Designing a minibinder against the SIRV coat protein

The chemical problem at this site on the SIRV coat protein was how to cover a mostly helical surface where glycine, alanine and proline lay among larger hydrophobic side chains and basic residues. Small residues offer little to grip, and charged ones are costly to bury without a partner.

Target sequence: MQTNVPKFTAVAEQVSAVLSQYGITGPNRAIYQGFGLKVARALNRLGGGPALVNMINGLKAYYISAFNANPTVLDAVTDIITGSPTGYVSGGSGHHHHHH

Starting binder, 69 residues: MIEELYEIFKHLSLTELKEVYEIFSRIDKGDISGPMVQEYIPFAKHFGIKKKDLKDVLKLLERLIKEKQ

The predicted pose of the binder on its target:
Amino acid sequence: MQTNVPKFTAVAEQVSAVLSQYGITGPNRAIYQGFGLKVARALNRLGGGPALVNMINGLKAYYISAFNANPTVLDAVTDIITGSPTGYVSGGSGHHHHHH
Amino acid sequence: MIEELYEIFKHLSLTELKEVYEIFSRIDKGDISGPMVQEYIPFAKHFGIKKKDLKDVLKLLERLIKEKQ
């Protein structure tokens, strides 16, 4: 079975930068990185559509409930991984990928 | 399990890795005091980490710490 690690690896530095912008440090940073990896897994397995949305919403609810995670940070991490910004991200990667 | 943890932990700073190492070390010893240990128990379970796996997680963290020193 294909793991979801390659998708997360591709954006992990951008996720790390966003966490720093929100002041997420220490052991709490790993919790948000783990959320990002789970979102990447869901994206790789489901591709998109309502099934992906439901899975991501469930993950967000779990992280809020279990870890008191900041929903704004969870949304920002989700947007980086799925490519669907809920707002703009200044200072991201300075280069366009092939289709941008 | 270990592949996923590697990807999560490799983006942590040296200081952050040492903090996470201490948390997993406390869990391995049965020391459940403190708010971050309490959060890390369900976090570990969320990634399928069982008691028998804790030594492997500590070895992974130790390797990452040495790589950054």

All structures and outcomes here were computed, and none was tested experimentally. Each mutant was compared with the parent sequence, meaning the best design up to that point, and its mutations were kept only where I say so.

Note on E7M, H11K, E19K and Y40F together: predicted binding stayed put. Binder M7 lost the glutamate's hydrogen bond to target T9, K11 gained a salt bridge to target E13, and K19 still met target P27. Binder F40 traded a hydrogen bond to the target P27 backbone for contact with A30. Gains and losses may have cancelled.

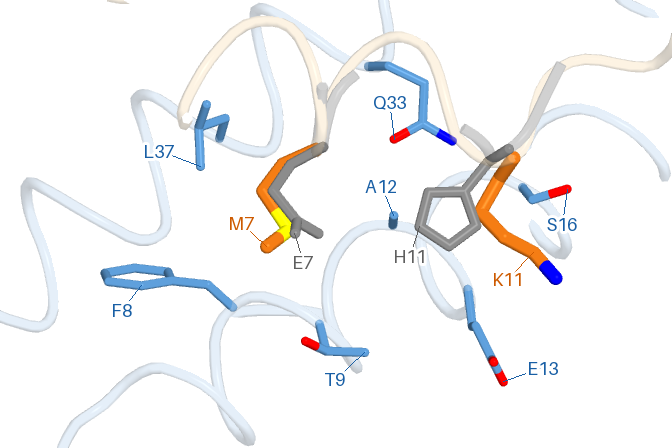
H11K and E7M near target F8, T9, A12 and E13, with old side chains gray, new ones orange and target residues blue. Each close-up shows one of several predicted models, with close polar atoms joined by dashes; the text goes by what most predictions agree on, which may be fewer bonds.

Affinity annotation (H46Y): a steep predicted decline from the parent sequence. In binder helix 3, histidine had rested against target K38, Y62 and Y63 and hydrogen-bonded to Y63. Tyrosine reached target L59 as well but lost that bond, suggesting that histidine's size and polar geometry mattered more than extra contact.

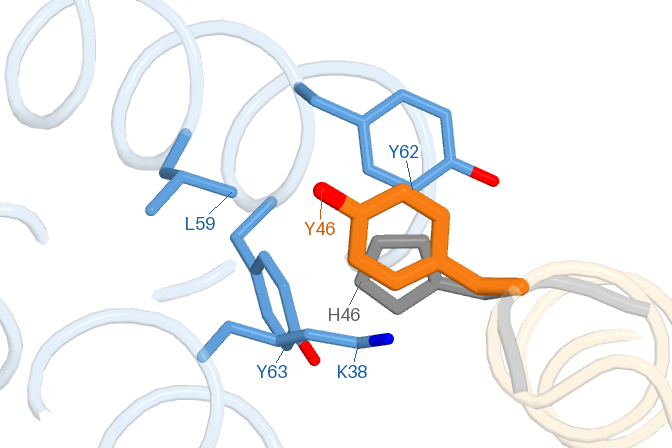
H46Y with target K38, L59, Y62 and Y63.

Bottom line on F9W: poorer predicted binding. Either ring at this helix 1 position only grazed target A30. Binder F43 lost contact with target A30 and G34, but that had also happened harmlessly in the first mutant, so the contacts left the drop unexplained.

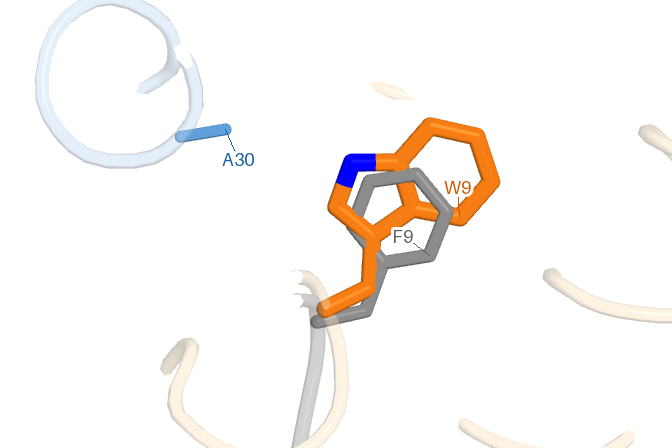
F9W beside target A30.

Modelled binding strength for the E3L, M36I, E39Y and F43D mutant was far lower than for the parent sequence, and the binder could not be placed reliably. Binder F43 had covered target A30, I31, G34 and F67. A carboxylate on that nonpolar patch was a plausible culprit, though the other mutations could have contributed.

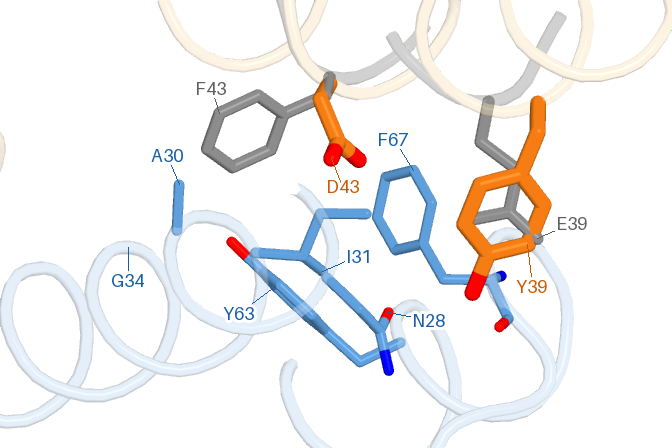
F43D and E39Y laid onto the parent's pose, near target N28, A30, I31, G34 and F67.

Note on F43Q: predicted binding fell sharply. This single helix 3 mutation was enough to leave the bound arrangement uncertain. Glutamine is uncharged, so replacing the aromatic ring with a polar group was probably damaging in itself.

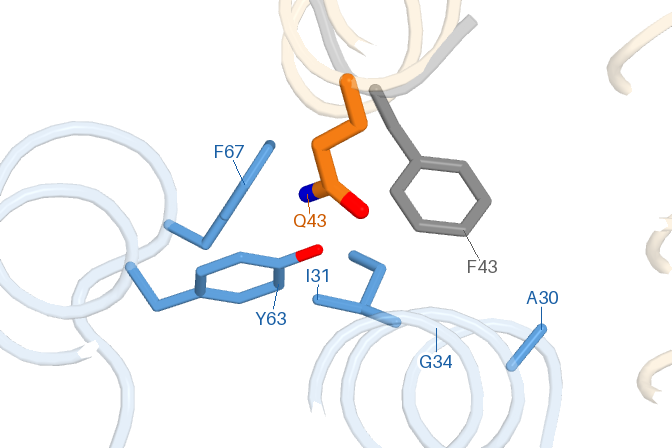
F43Q laid onto the parent's pose, with target A30, I31, G34 and F67.

Affinity annotation (E4T): no real departure from the parent sequence was predicted. In binder helix 1, threonine kept the contact with target L37 and replaced the salt bridge to R41 with packing and a hydrogen bond. A neutral polar partner apparently served that arginine about as well.

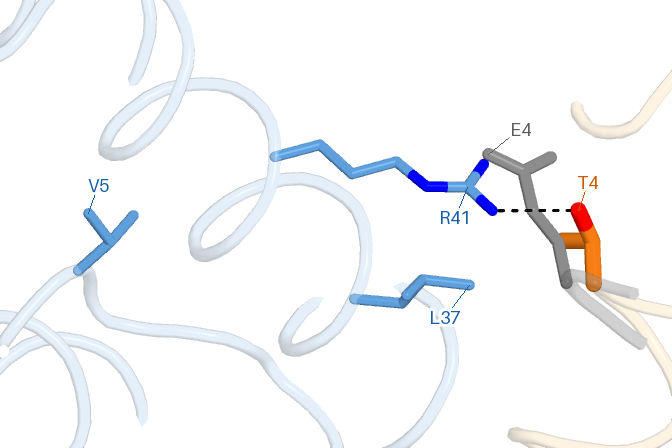
E4T with target V5, L37 and R41.

Bottom line on Y40V: much poorer expected binding, with no dependable placement. The binder's helix 3 tyrosine had lain against target P27 and I31 and hydrogen-bonded to the P27 backbone. Since phenylalanine had been tolerated in the first mutant, valine more likely suffered from lacking the ring than the hydroxyl.

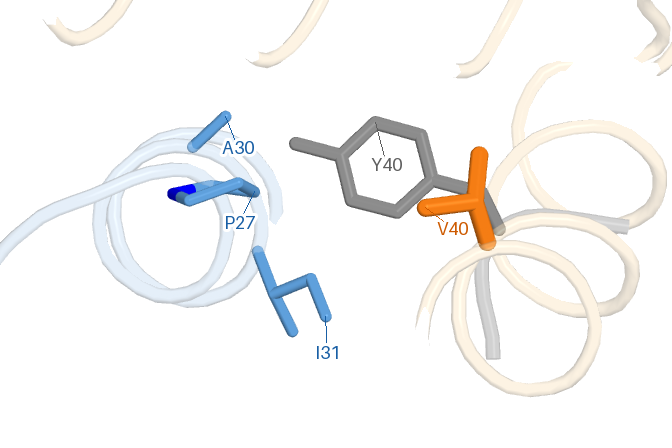
Y40V superimposed on the parent's pose, with target P27, A30 and I31.

Computed binding strength for the E16M mutant was far below that of the parent sequence, and its position on the target was unresolved. Glutamate in binder helix 2 had formed a salt bridge with target R29 and a hydrogen bond to the G26 backbone. Methionine lacks the carboxylate, so it presumably removed a polar anchor.

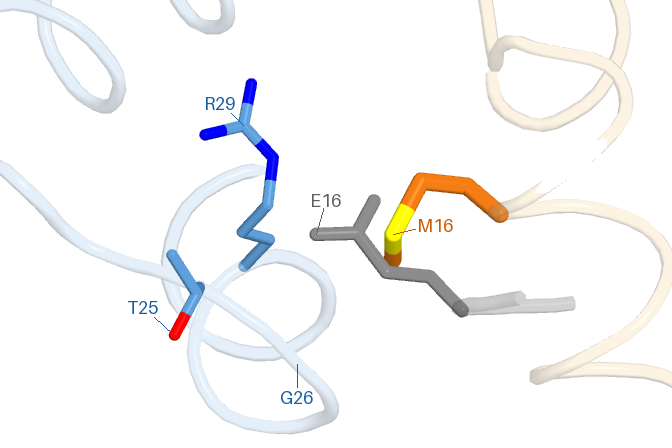
E16M with target T25, G26 and R29.

Note on E4Q, H11Y, E19F and V20F: predicted binding went down a long way, and no trustworthy complex emerged. Binder E4 had paired with target R41, H11 had touched target A12, and E19 and V20 had both met target P27. Two new rings may have crowded that proline, but no mutation was isolated.

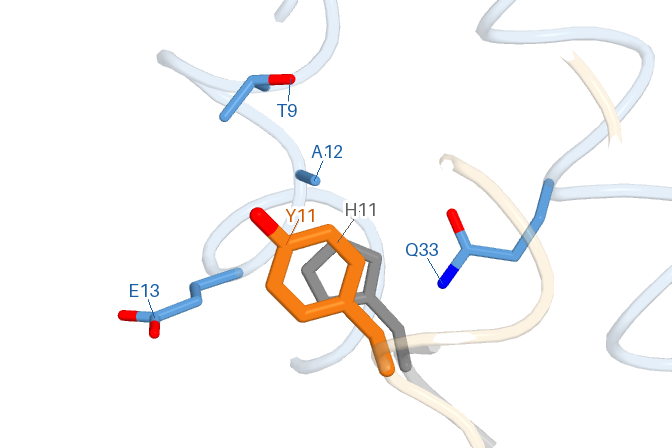
H11Y laid onto the parent's pose, near target T9, A12, E13 and Q33.

Affinity annotation (H11P): a predicted improvement, making this mutant the parent sequence. In the loop after binder helix 1, histidine had touched target A12, whereas proline settled against Q33. Binder E16 also gained packing against target R29. Proline restricts the backbone and may have steadied the turn into helix 2.

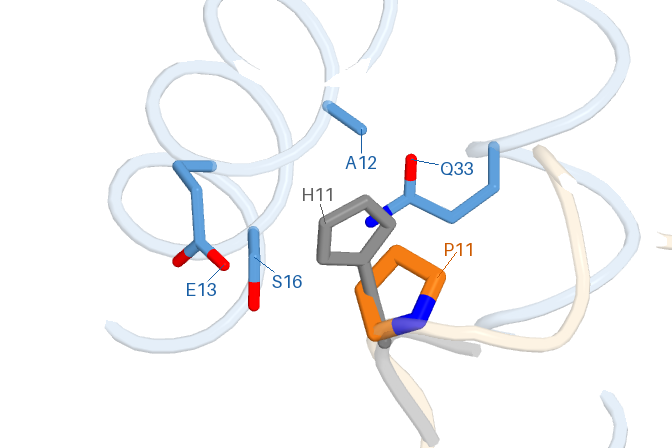
H11P with target A12, E13, S16 and Q33.

Bottom line on M36R: weaker modelled binding. Both side chains reached target P27 from binder helix 3. Elsewhere, contacts with target V5 and I31 appeared, but binder E16 lost its packing against target R29, and F43 its contact with target G34. A charged group may have suited the proline's surface less well than methionine.

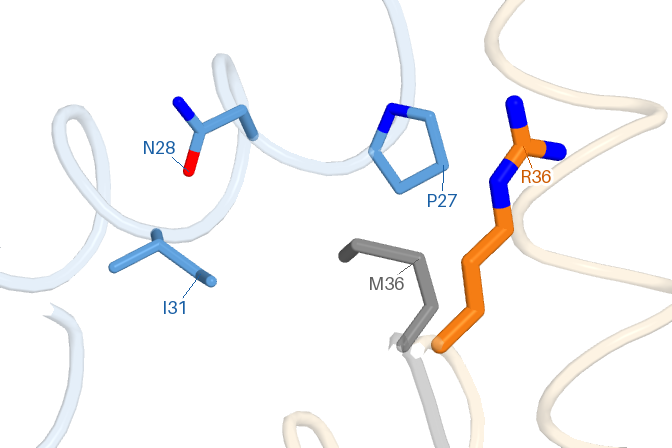
M36R with target P27, N28 and I31.

Predicted binding strength for the F47W mutant seemed level with the parent sequence. The larger helix 3 ring kept target G34 and K38 and added L37, while binder F43 came away from target A30 and G34. The extra bulk appeared merely to redistribute the packing.

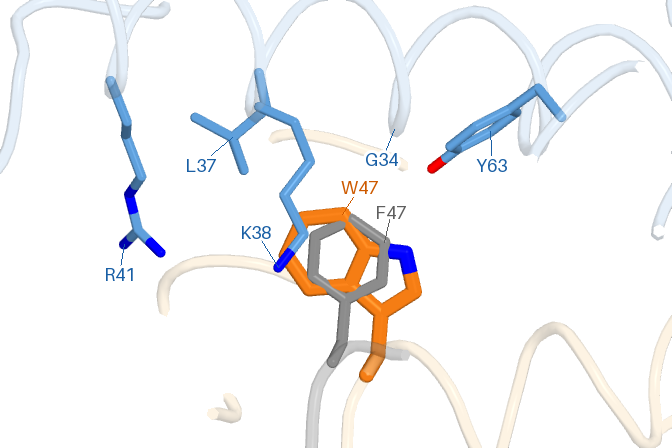
F47W with target G34, L37 and K38.

Note on E7I: predicted binding went up, and the mutation joined H11P in the parent sequence. By then, the glutamate in binder helix 1 lay against target F8 and L37, and isoleucine kept both neighbors, probably as a better match for their hydrophobic surfaces. Binder E3 and Y6 also gained contact with target V5, as did binder K10 with target T9.

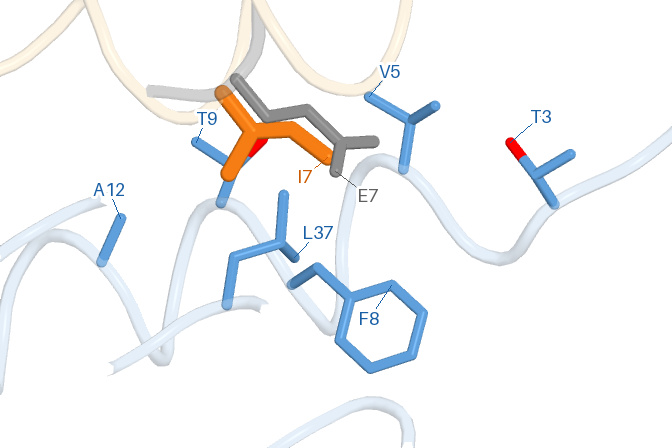
E7I with target V5, F8, T9 and L37.

Affinity annotation (E4D): essentially no computed change from the parent sequence. The shorter acid still touched target L37 and paired with R41. Binder E3 formed its own salt bridge to that arginine, without evident benefit.

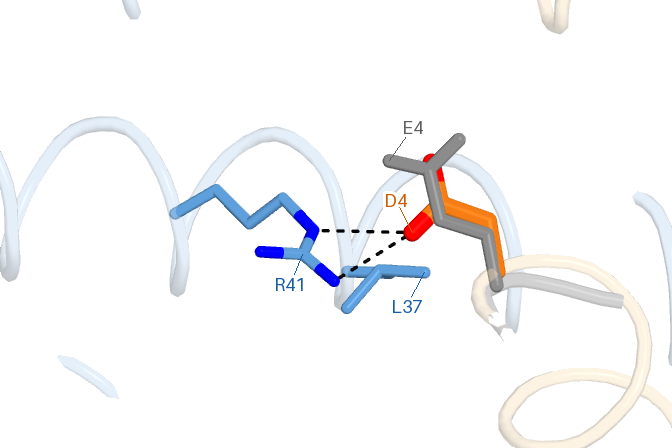
E4D with target L37 and R41.

Bottom line on V20M: poorer predicted binding. Valine in binder helix 2 had touched target P27, and methionine extended to A30 too. Binder Y40 also reached that alanine, while binder F9, L12 and F43 lost it, so the longer side chain may have disturbed its neighbors' fit.

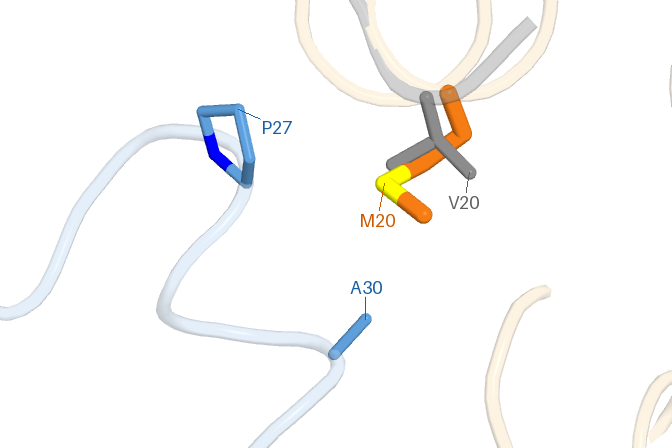
V20M with target P27 and A30.

Expected binding strength for the F43Y mutant was about that of the parent sequence. Tyrosine still covered target I31, G34 and F67, and exchanged packing against A30 for a hydrogen bond to its backbone. Binder F9 and L12 lost contact with that alanine. Set beside F43Q, this pointed to the ring as the important feature.

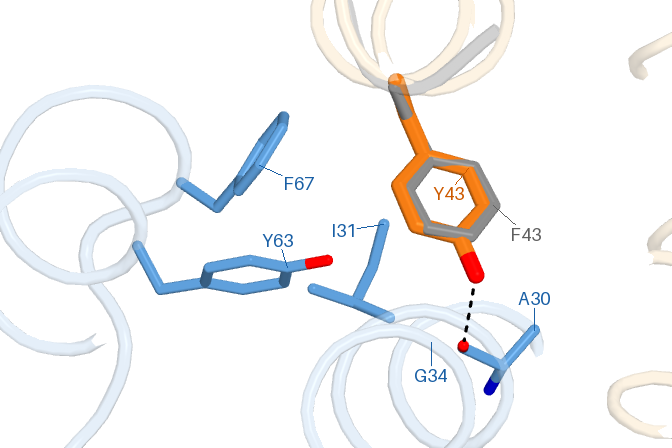
F43Y with target A30, I31, G34 and F67.

Note on E3V, I7Q, E39M and P42D: modelled binding hardly moved. Binder V3 had no stable partner, Q7 kept target F8 but not L37, and binder Y6 and K10 lost their contacts. In helix 3, binder M39 and D42 still met target F67. The contacts did not explain why giving up isoleucine cost so little, although another mutation may have compensated.

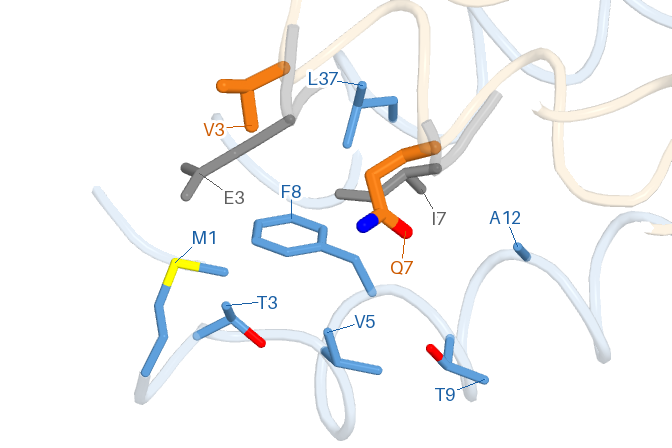
I7Q and E3V with target T3, V5, F8 and L37.

Affinity annotation (E4D, D28Y, E39K and Y40F): a predicted improvement over the parent sequence, and all were kept. Binder E39 had touched only target F67, whereas lysine added packing against I31 and hydrogen bonds to N28 and the F67 backbone. Binder F40 lost the hydrogen bond to target P27 but gained A30. Binder D4 retained the salt bridge to target R41, and binder position 28 made no lasting contact before or after. The lysine's new bonds offered a tempting explanation, but the gain could only be assigned to the group.

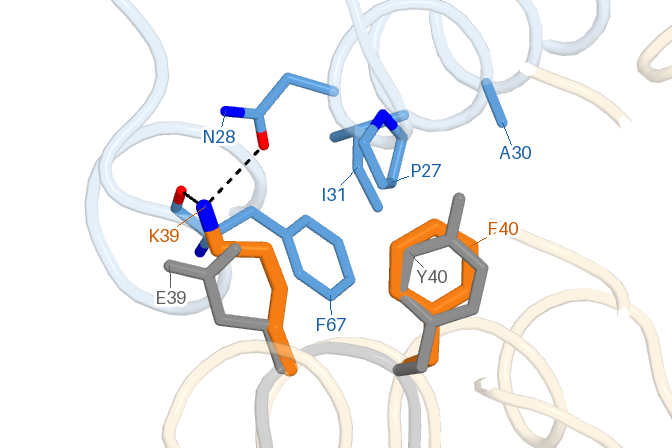
Y40F and E39K with target P27, N28, A30, I31 and F67.

That mutant was the best design overall, carrying E4D, E7I, H11P, D28Y, E39K and Y40F. It was predicted to bind far better than the starting binder, with a confidently modelled interface.

Final sequence: MIEDLYIIFKPLSLTELKEVYEIFSRIYKGDISGPMVQKFIPFAKHFGIKKKDLKDVLKLLERLIKEKQ

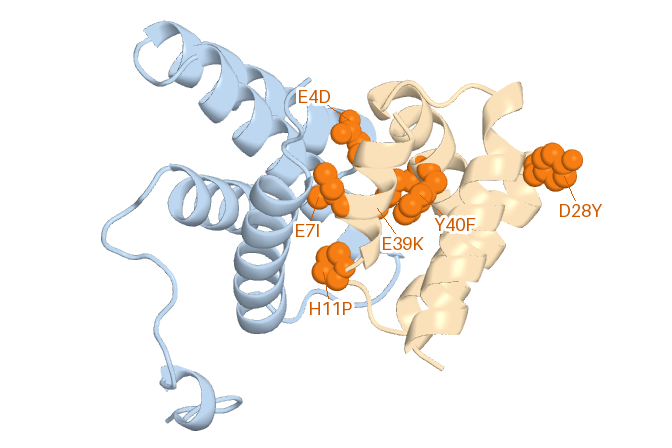
The whole final complex, with the target pale blue, the binder pale orange and side chains that differ from the start as orange spheres.

For this target, the predictions favored aromatic rings at binder positions 40 and 43, covering the target's P27, A30, I31, G34 and F67 patch, with phenylalanine or tyrosine acceptable at either. They also favored specific polar partners on each side: binder E16 for target G26 and R29, and binder H46 for target Y63. Proline helped at binder position 11, as did isoleucine at 7 against target F8 and L37, although methionine and glutamine at 7 were tolerated in combinations. Lysine at binder position 39 was supported only as part of a group, while position 4 accepted either acid or threonine opposite target R41.

The binder mutations that the predictions argued against were swapping the rings at 40 or 43 for small or polar side chains, removing the acid at 16, putting arginine at 36, and adding bulk at 9, 20 or 46.